The target is a YcfA family protein from the Terrabacteria group. Its binding site spans strands, loops and a helix, and combines many basic side chains with patches of nonpolar surface.

Target sequence: MSKREKLIKKMRENPKGIRFEEVDNLLVGIGFHRRQPRKGSSHYIYRMGPHKLVIKRENPVKPVYIKEAIEIIDLIEKGENLNE

Starting design, a 94-residue minibinder: MTKEELKFEILGILNGIMIVDVDLLEENPELFDEADRYVKDGDKKGAFRFIAKLARLTKNKKKKKKIIKLFKKNRKRLEELFDELGIVMKEENQ

The two are predicted to dock like this:
């Protein structure tokens, strides 16, 4: 199981302990573009095609953001399977 | 539901409404802090005024209609969550 797959499994099973760097690296690695937040902002916005999500930078990341990220990752994986 | 679970649910709904106009959020990142404050304080009226503010600030007509639609769809659930959060917060102060 790849490092990416291990992190996704962890996010699904226990979203409470995910560090910002982990979910940030995952999203960027999948192809999301992250804009640098304006000075003083703690919220990062990620875009990839039709997909958009926000993550407030803190450690650990609040589960609400991890759940949203997983929902989008699941949509992407479903779309990849349909293209096969 | 616990206080944290209630705040989690409310914030999830508010974030879903806010990301309809990501360009607005990128230009006005203080909107995120405002939403966080209404959730932290359990401020139902403030949160509903905030959603109306989002609809007003959003220039794109399709996005504006979507914000209003999402608010209507989630209004009852938001009221229930904020009302329960208010009860839980009062119990903590006793």
């Amino acid at each position: 199981m790849s490092k990416r797959e291990k992190l996704i499994k962890k996010m699904r099973e226990n979203p409470k302990g995910i560090r910002f760097e982990e979910v940030d690296n995952l999203l960027v690695g999948i192809g999301f573009h992250r804009r640098q937040p304006r000075k003083g902002s703690s919220h990062y916005i990620y875009r990839m095609g039709p997909h958009k999500l926000v993550i407030k930078r803190e450690n650990p990341v609040k589960p609400v953001y991890i759940k949203e990220a997983i929902e989008i990752i699941d949509l992407i994986e479903k779309g990849e399977n349909l293209n096969e | 539901m616990t206080k944290e679970e209630l705040k989690f649910e409310i914030l999830g709904i508010l974030n879903g409404i806010m990301i309809v106009d990501v360009d607005l959020l990128e230009e006005n990142p203080e909107l995120f802090d405002e939403a966080d404050r209404y959730v932290k304080d359990g401020d139902k009226k403030g949160a509903f005024r905030f959603i109306a503010k989002l609809a007003r600030l959003t220039k794109n007509k399709k996005k504006k209609k979507k914000i209003i639609k999402l608010f209507k769809k989630n209004r009852k659930r938001l009221e229930e969550l904020f009302d329960e959060l208010g009860i839980v917060m009062k119990e903590e102060n006793q």

All structures and outcomes below came from computational prediction and may not reflect real binding. Each candidate was made by editing the best binder so far, termed the working design, and was compared with it.

## Candidate 1

In simulations, the F8L/V22Q/F32Y variant bound far less favorably than the starting design. Across the binder's first three helices, F8 had rested on target P63 and V64, V22 on I45, R47 and K52, and F32 on H43, I45 and V54. No reliable pose remained, perhaps because these nonpolar contacts became smaller or more polar.

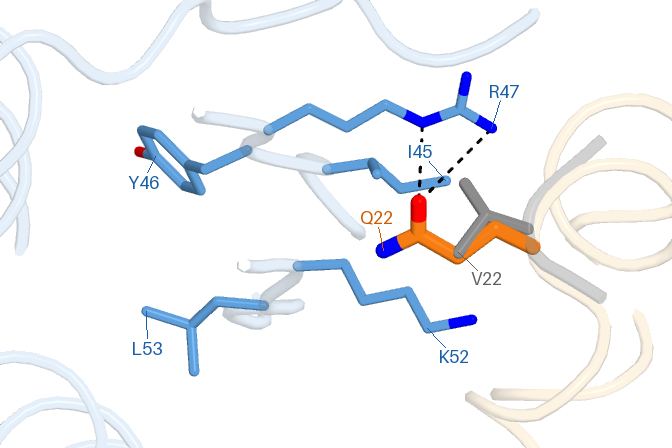
V22Q near target I45, R47 and K52, with the old side chain gray, the new one orange and target residues blue. The close-ups each come from a single predicted structure, whose polar contacts are dashed; the text goes by what most predictions agree on, which may be fewer bonds.

## Candidate 2

With D23L and E26Y, predicted binding deteriorated sharply. Both helix 2 acids had formed salt bridges with target R47, and E26 also with R35. Neutral replacements cannot make these pairs, which may explain why the binder could not be placed with confidence.

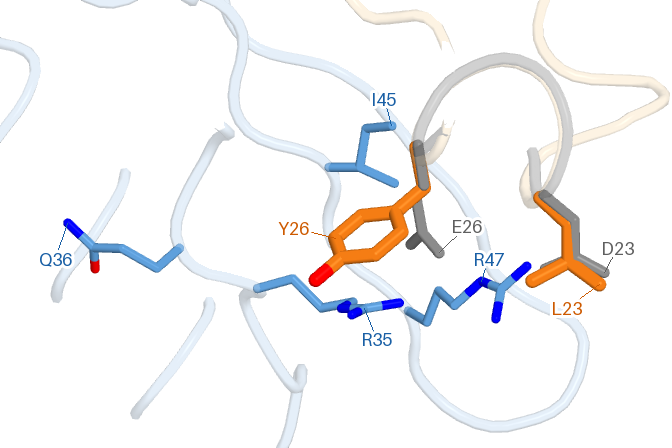
D23L and E26Y near target R35 and R47, overlaid on the earlier pose.

## Candidate 3

The computed change for L11E, N28R and F32L was an increase in binding, and this became the working design. In helix 1, L11 had only grazed target V64 and Y65, whereas E11 paired with K62 and lay against V64. L32 retained target H43 and V54 but not I45, and loop position 28 had no stable contact before or after. Binder N15 gained a hydrogen bond to target E68, and binder I19 settled against K52 and L53. The new salt bridge plausibly helped, although no edit was tested alone.

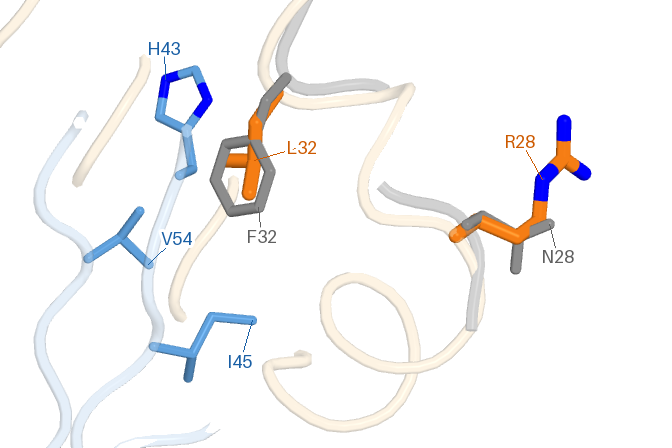
F32L and N28R, with target H43, I45 and V54.

## Candidate 4

K7E and R75E rendered the binder more potent in prediction, and both were carried forward. Neither position, in helices 1 and 5, held a lasting target contact before or after, though binder P29 gained packing against target P37. Exchanging two basic residues for acids may have suited the positively charged site at longer range.

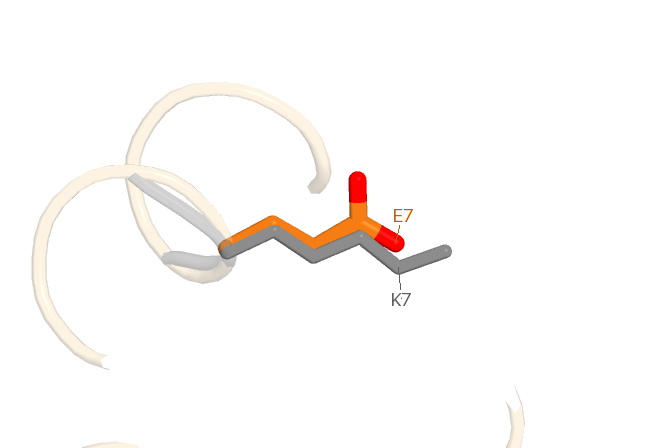
K7E, with no target residue near enough to draw.

## Candidate 5

With L25Q and E26F, the modelled hold on the target was far looser. In helix 2, L25 had brushed target I45 and V54, while E26 had paired with R35 and R47 and leaned on I45. No dependable pose emerged, consistent with removing an acid from between two arginines and placing an amide beside nonpolar residues.

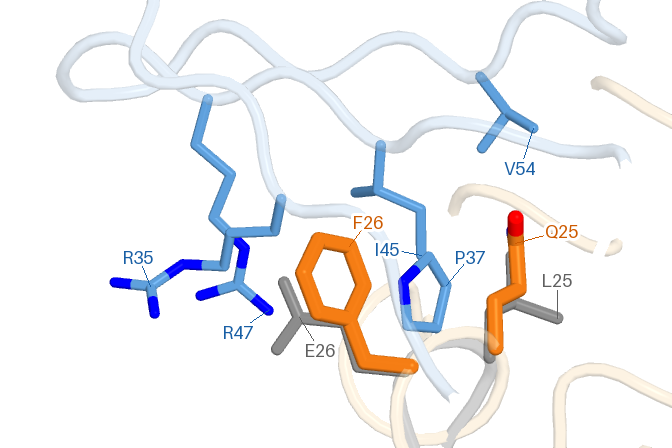
L25Q and E26F near target R35, I45, R47 and V54, overlaid on the earlier pose.

## Candidate 6

The E11F/E27Y/D36W variant bound much less favorably in simulations. Binder E11 had paired with target K62, E27 had skimmed R38, and D36 in helix 3 had bonded to H43 and K56. Bulky aromatics replaced all three acids, presumably forfeiting both salt bridges, and the pose became uncertain.

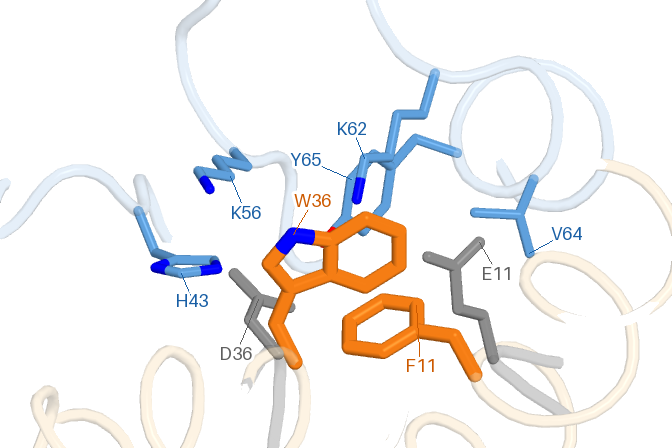
E11F and D36W near target H43, K56 and K62, overlaid on the earlier pose.

## Candidate 7

With N15Q and E27M, predicted binding declined. In helix 1, N15 had hydrogen-bonded to target E68. The longer Q15 bonded to the V54 backbone instead, while resting on Y65 and E68. M27 lost the marginal contact with target R38. Either the redirected bond or the missing charge could have been responsible.

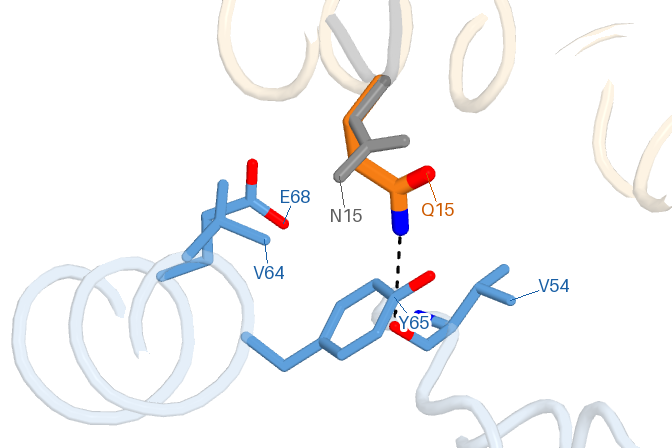
N15Q with target V54, Y65 and E68.

## Candidate 8

For L25E and D33N, the calculated effect was a large decrease in binding, with no trustworthy pose. E25 introduced charge where leucine had lightly met target I45 and V54, and N33 neutralized a helix 3 acid that had hydrogen-bonded to target H43. Added negative charge thus seemed no general remedy, at least beside nonpolar surface.

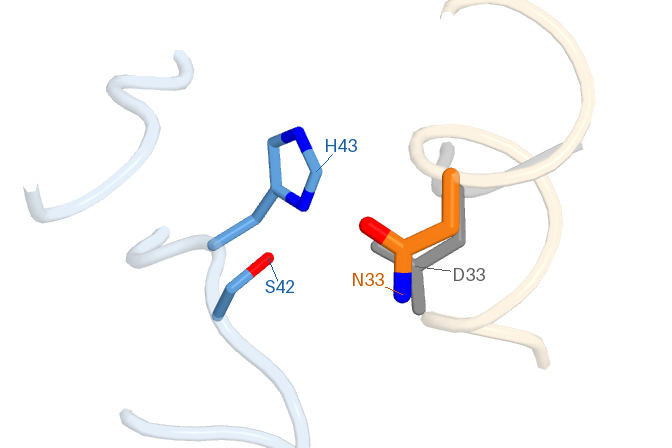
D33N near target S42 and H43, overlaid on the earlier pose.

## Candidate 9

I19V, L32Y and D36E left the binder far less potent in the model. The smaller V19 lost its backbone hydrogen bond to target K52 and only grazed K52 and V54. Y32 still met target H43 and V54, while E36 kept the K56 salt bridge but lost the bond to H43. Binder N15 also released target E68, suggesting that modest changes in size disturbed the wider fit.

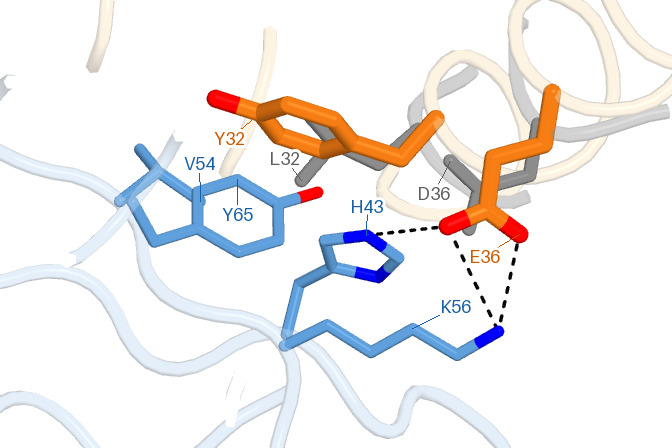
L32Y and D36E with target H43, V54 and K56.

## Candidate 10

With K53E and E79S, the predicted hold was firmer, and this became the working design. These positions, in helices 4 and 5, had no persistent target contact in either form, but binder E30 gained a salt bridge with target R38. The more negative net charge may have helped, although the edited residues' contacts offered no direct explanation.

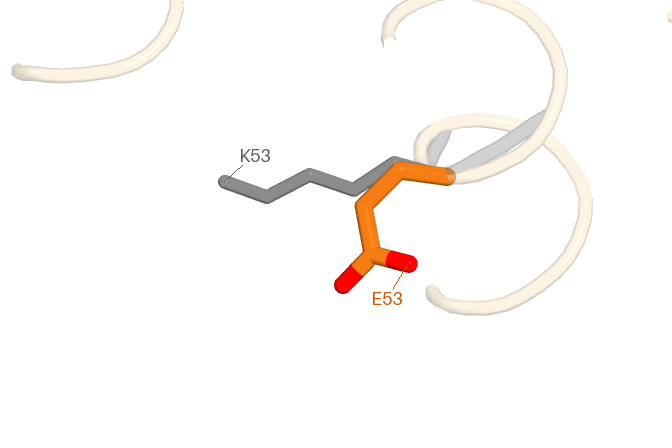
K53E, with no target residue within drawing distance.

## Candidate 11

In simulations, the E26T/E30Q variant bound far less favorably. T26 still touched target R35 but lost the salt bridge and the I45 contact. Q30, in helix 3, gave up the pairing with target R38 and merely brushed K39. Binder P29 shifted from target P37 to S41. Neutral polar groups apparently could not stand in for the two charges.

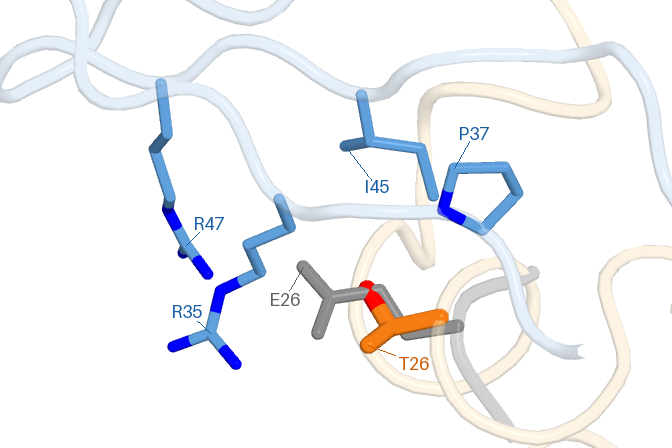
E26T with target R35, P37, I45 and R47.

## Candidate 12

With F8Y and I19L, computed binding deteriorated markedly. Y8 kept target P63 and V64 but lost K67. L19 retained its backbone bond to target K52, while its packing moved from K52 and L53 to L53 and V54. Binder D33 gained a bond to target H43, but the V20–K52, V22–I45 and E30–R38 binder–target contacts disappeared. These conservative edits seemed to unsettle a close fit.

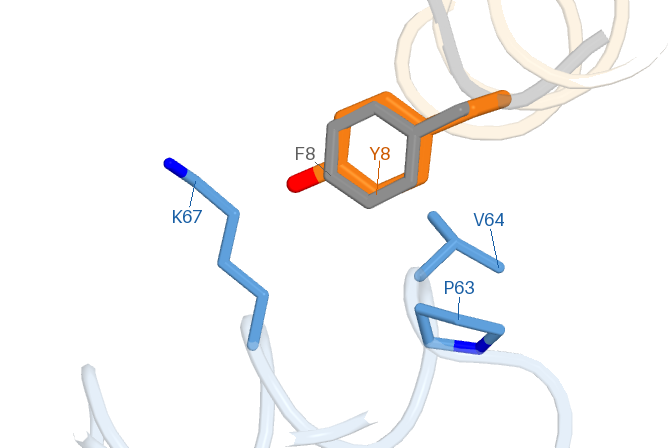
F8Y with target P63, V64 and K67.

## Candidate 13

The predicted result of E11D and E26R was a steep fall in binding, and the pose was unresolved. Binder D11 offered less reach toward target K62 than glutamate had, while R26 replaced the acidic partner of target R35 with a like charge, probably causing repulsion.

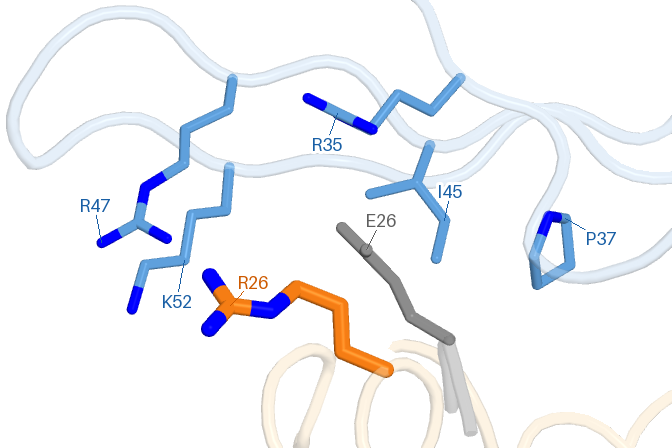
E26R near target R35, I45 and R47.

## Candidate 14

F8E and E11S rendered the binder much less potent in prediction. Of the target residues F8 had covered (P63, V64 and K67), E8 retained only P63, and S11 no longer reached K62 or V64. Binder V22 also left target I45. New contacts from binder E26 to target R35 and D33 to H43 apparently did not offset the weakened helix 1 packing.

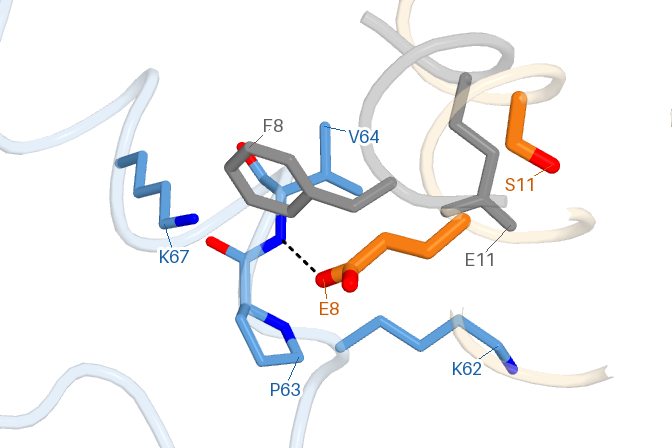
F8E and E11S with target K62, P63, V64 and K67.

## Candidate 15

With I19V, E26K and D33T, the expected hold was far looser, and no convincing pose was found. V19 trimmed a side chain that had lain on target K52 and L53, K26 reversed the charge facing R35, and T33 replaced the hydrogen-bond partner of S42. Their effects could not be separated.

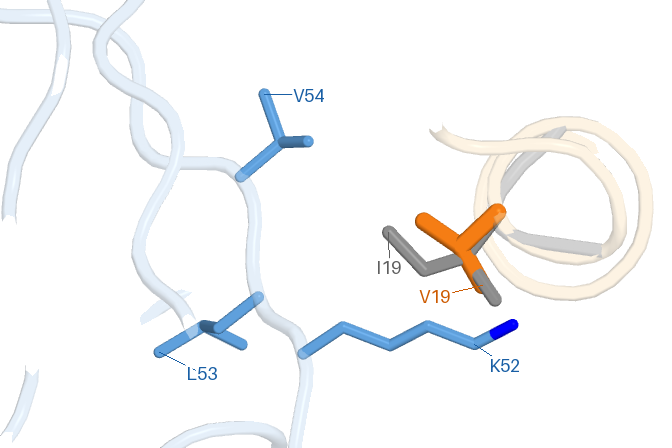
I19V near target K52, L53 and V54, overlaid on the earlier pose.

## Candidate 16

The E26K/E30Y variant bound far less favorably in simulations. Both edits removed acids that had paired with target arginines, R35 and R38 respectively. Losing those pairs while adding a positive charge plausibly left the binder without a well-defined pose.

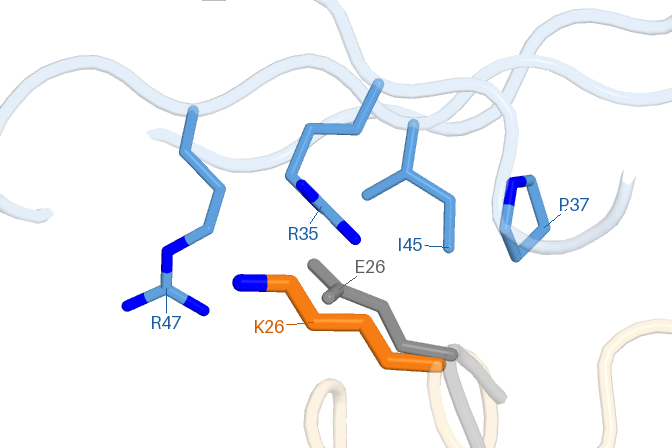
E26K near target R35 and R47, overlaid on the earlier pose.

## Candidate 17

With E30L and L32K, modelled binding worsened greatly, and the placement was unreliable. These edits inverted the local chemistry of helix 3: leucine replaced the acid facing target R38, and lysine replaced the leucine against H43 and V54, where charge was probably unwelcome.

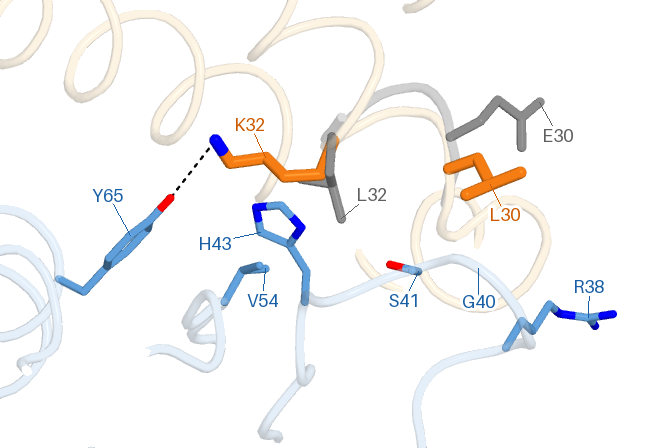
E30L and L32K near target R38, H43 and V54.

## Candidate 18

For E11F and E26Y, the computed change in binding was a large decrease. F11 lay against target K62 and V64, and Y26 against R35 and I45, so both kept their neighbors but lost their salt bridges. Binder V20 also lost its backbone bond to target K52, and V22 its contact with I45. Aromatic packing appeared a poor substitute for charge pairing here.

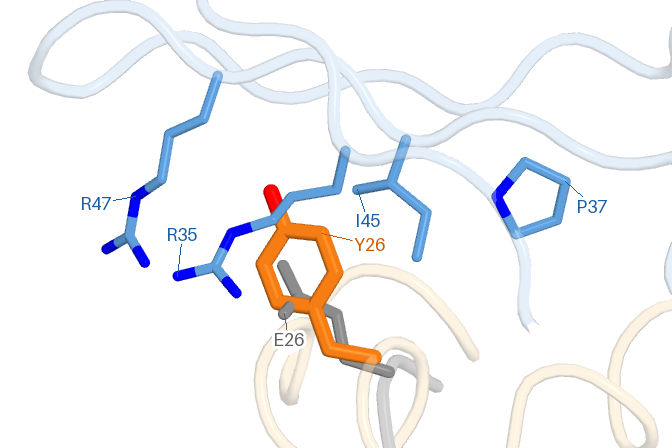
E26Y with target R35, P37, I45 and R47.

## Candidate 19

I19W and D33N made the binder far less potent by prediction. W19 left target K52 and L53 for V54, Y65 and E68, hydrogen-bonding to the last. N33 bonded to the target G40 backbone in place of S42. Binder V20, P29 and E30 lost their respective contacts with target K52, P37 and R38, suggesting that the new interactions came at the cost of the overall fit.

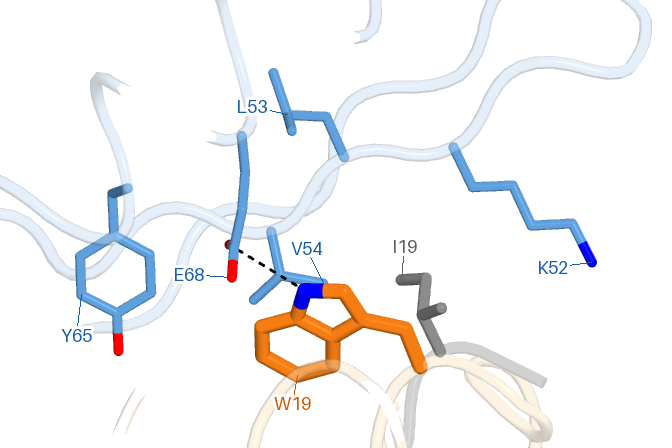
I19W with target K52, L53, V54, Y65 and E68.

## Final design and target preferences

Candidate 10 was the best overall, carrying K7E, L11E, N28R, F32L, K53E, R75E and E79S. Its interface was modelled with confidence, and it was predicted to bind far better than the starting design.

Final sequence: MTKEELEFEIEGILNGIMIVDVDLLEERPELLDEADRYVKDGDKKGAFRFIAELARLTKNKKKKKKIIKLFKKNEKRLSELFDELGIVMKEENQ

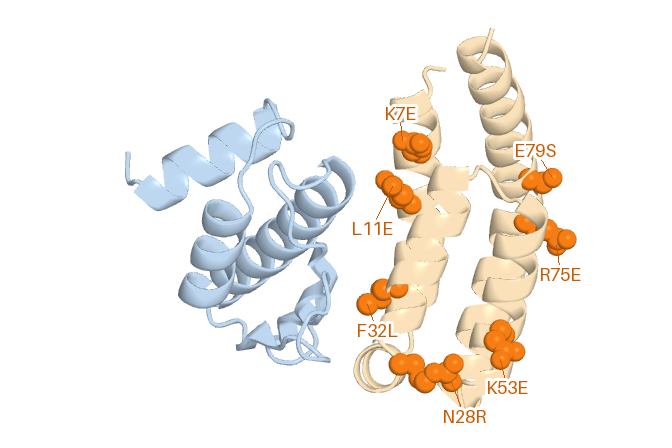
The final complex, with the target pale blue, the binder pale orange and side chains differing from the start as orange spheres.

The predictions favored binder acids facing the target's basic residues: E11 with K62, E26 with R35, E30 with R38 and D36 with K56 and H43. They also favored closely fitted nonpolar side chains, with binder F8 on target P63, V64 and K67, I19 on K52 and L53, V22 on I45 and K52, P29 on P37 and R38, and L32 on H43 and V54. Hydrogen bonds completed the interface, from binder N15 to target E68, D33 to S42, and the I19 and V20 backbone to K52. Away from the interface, a more negative net charge appeared helpful.

The predictions disfavored neutralizing or reversing the interface acids, especially binder E26, adding charge at positions 8, 25 or 32, and reshaping I19. Because every candidate combined edits, these preferences were inferred from recurring patterns and do not establish the effect of any single edit.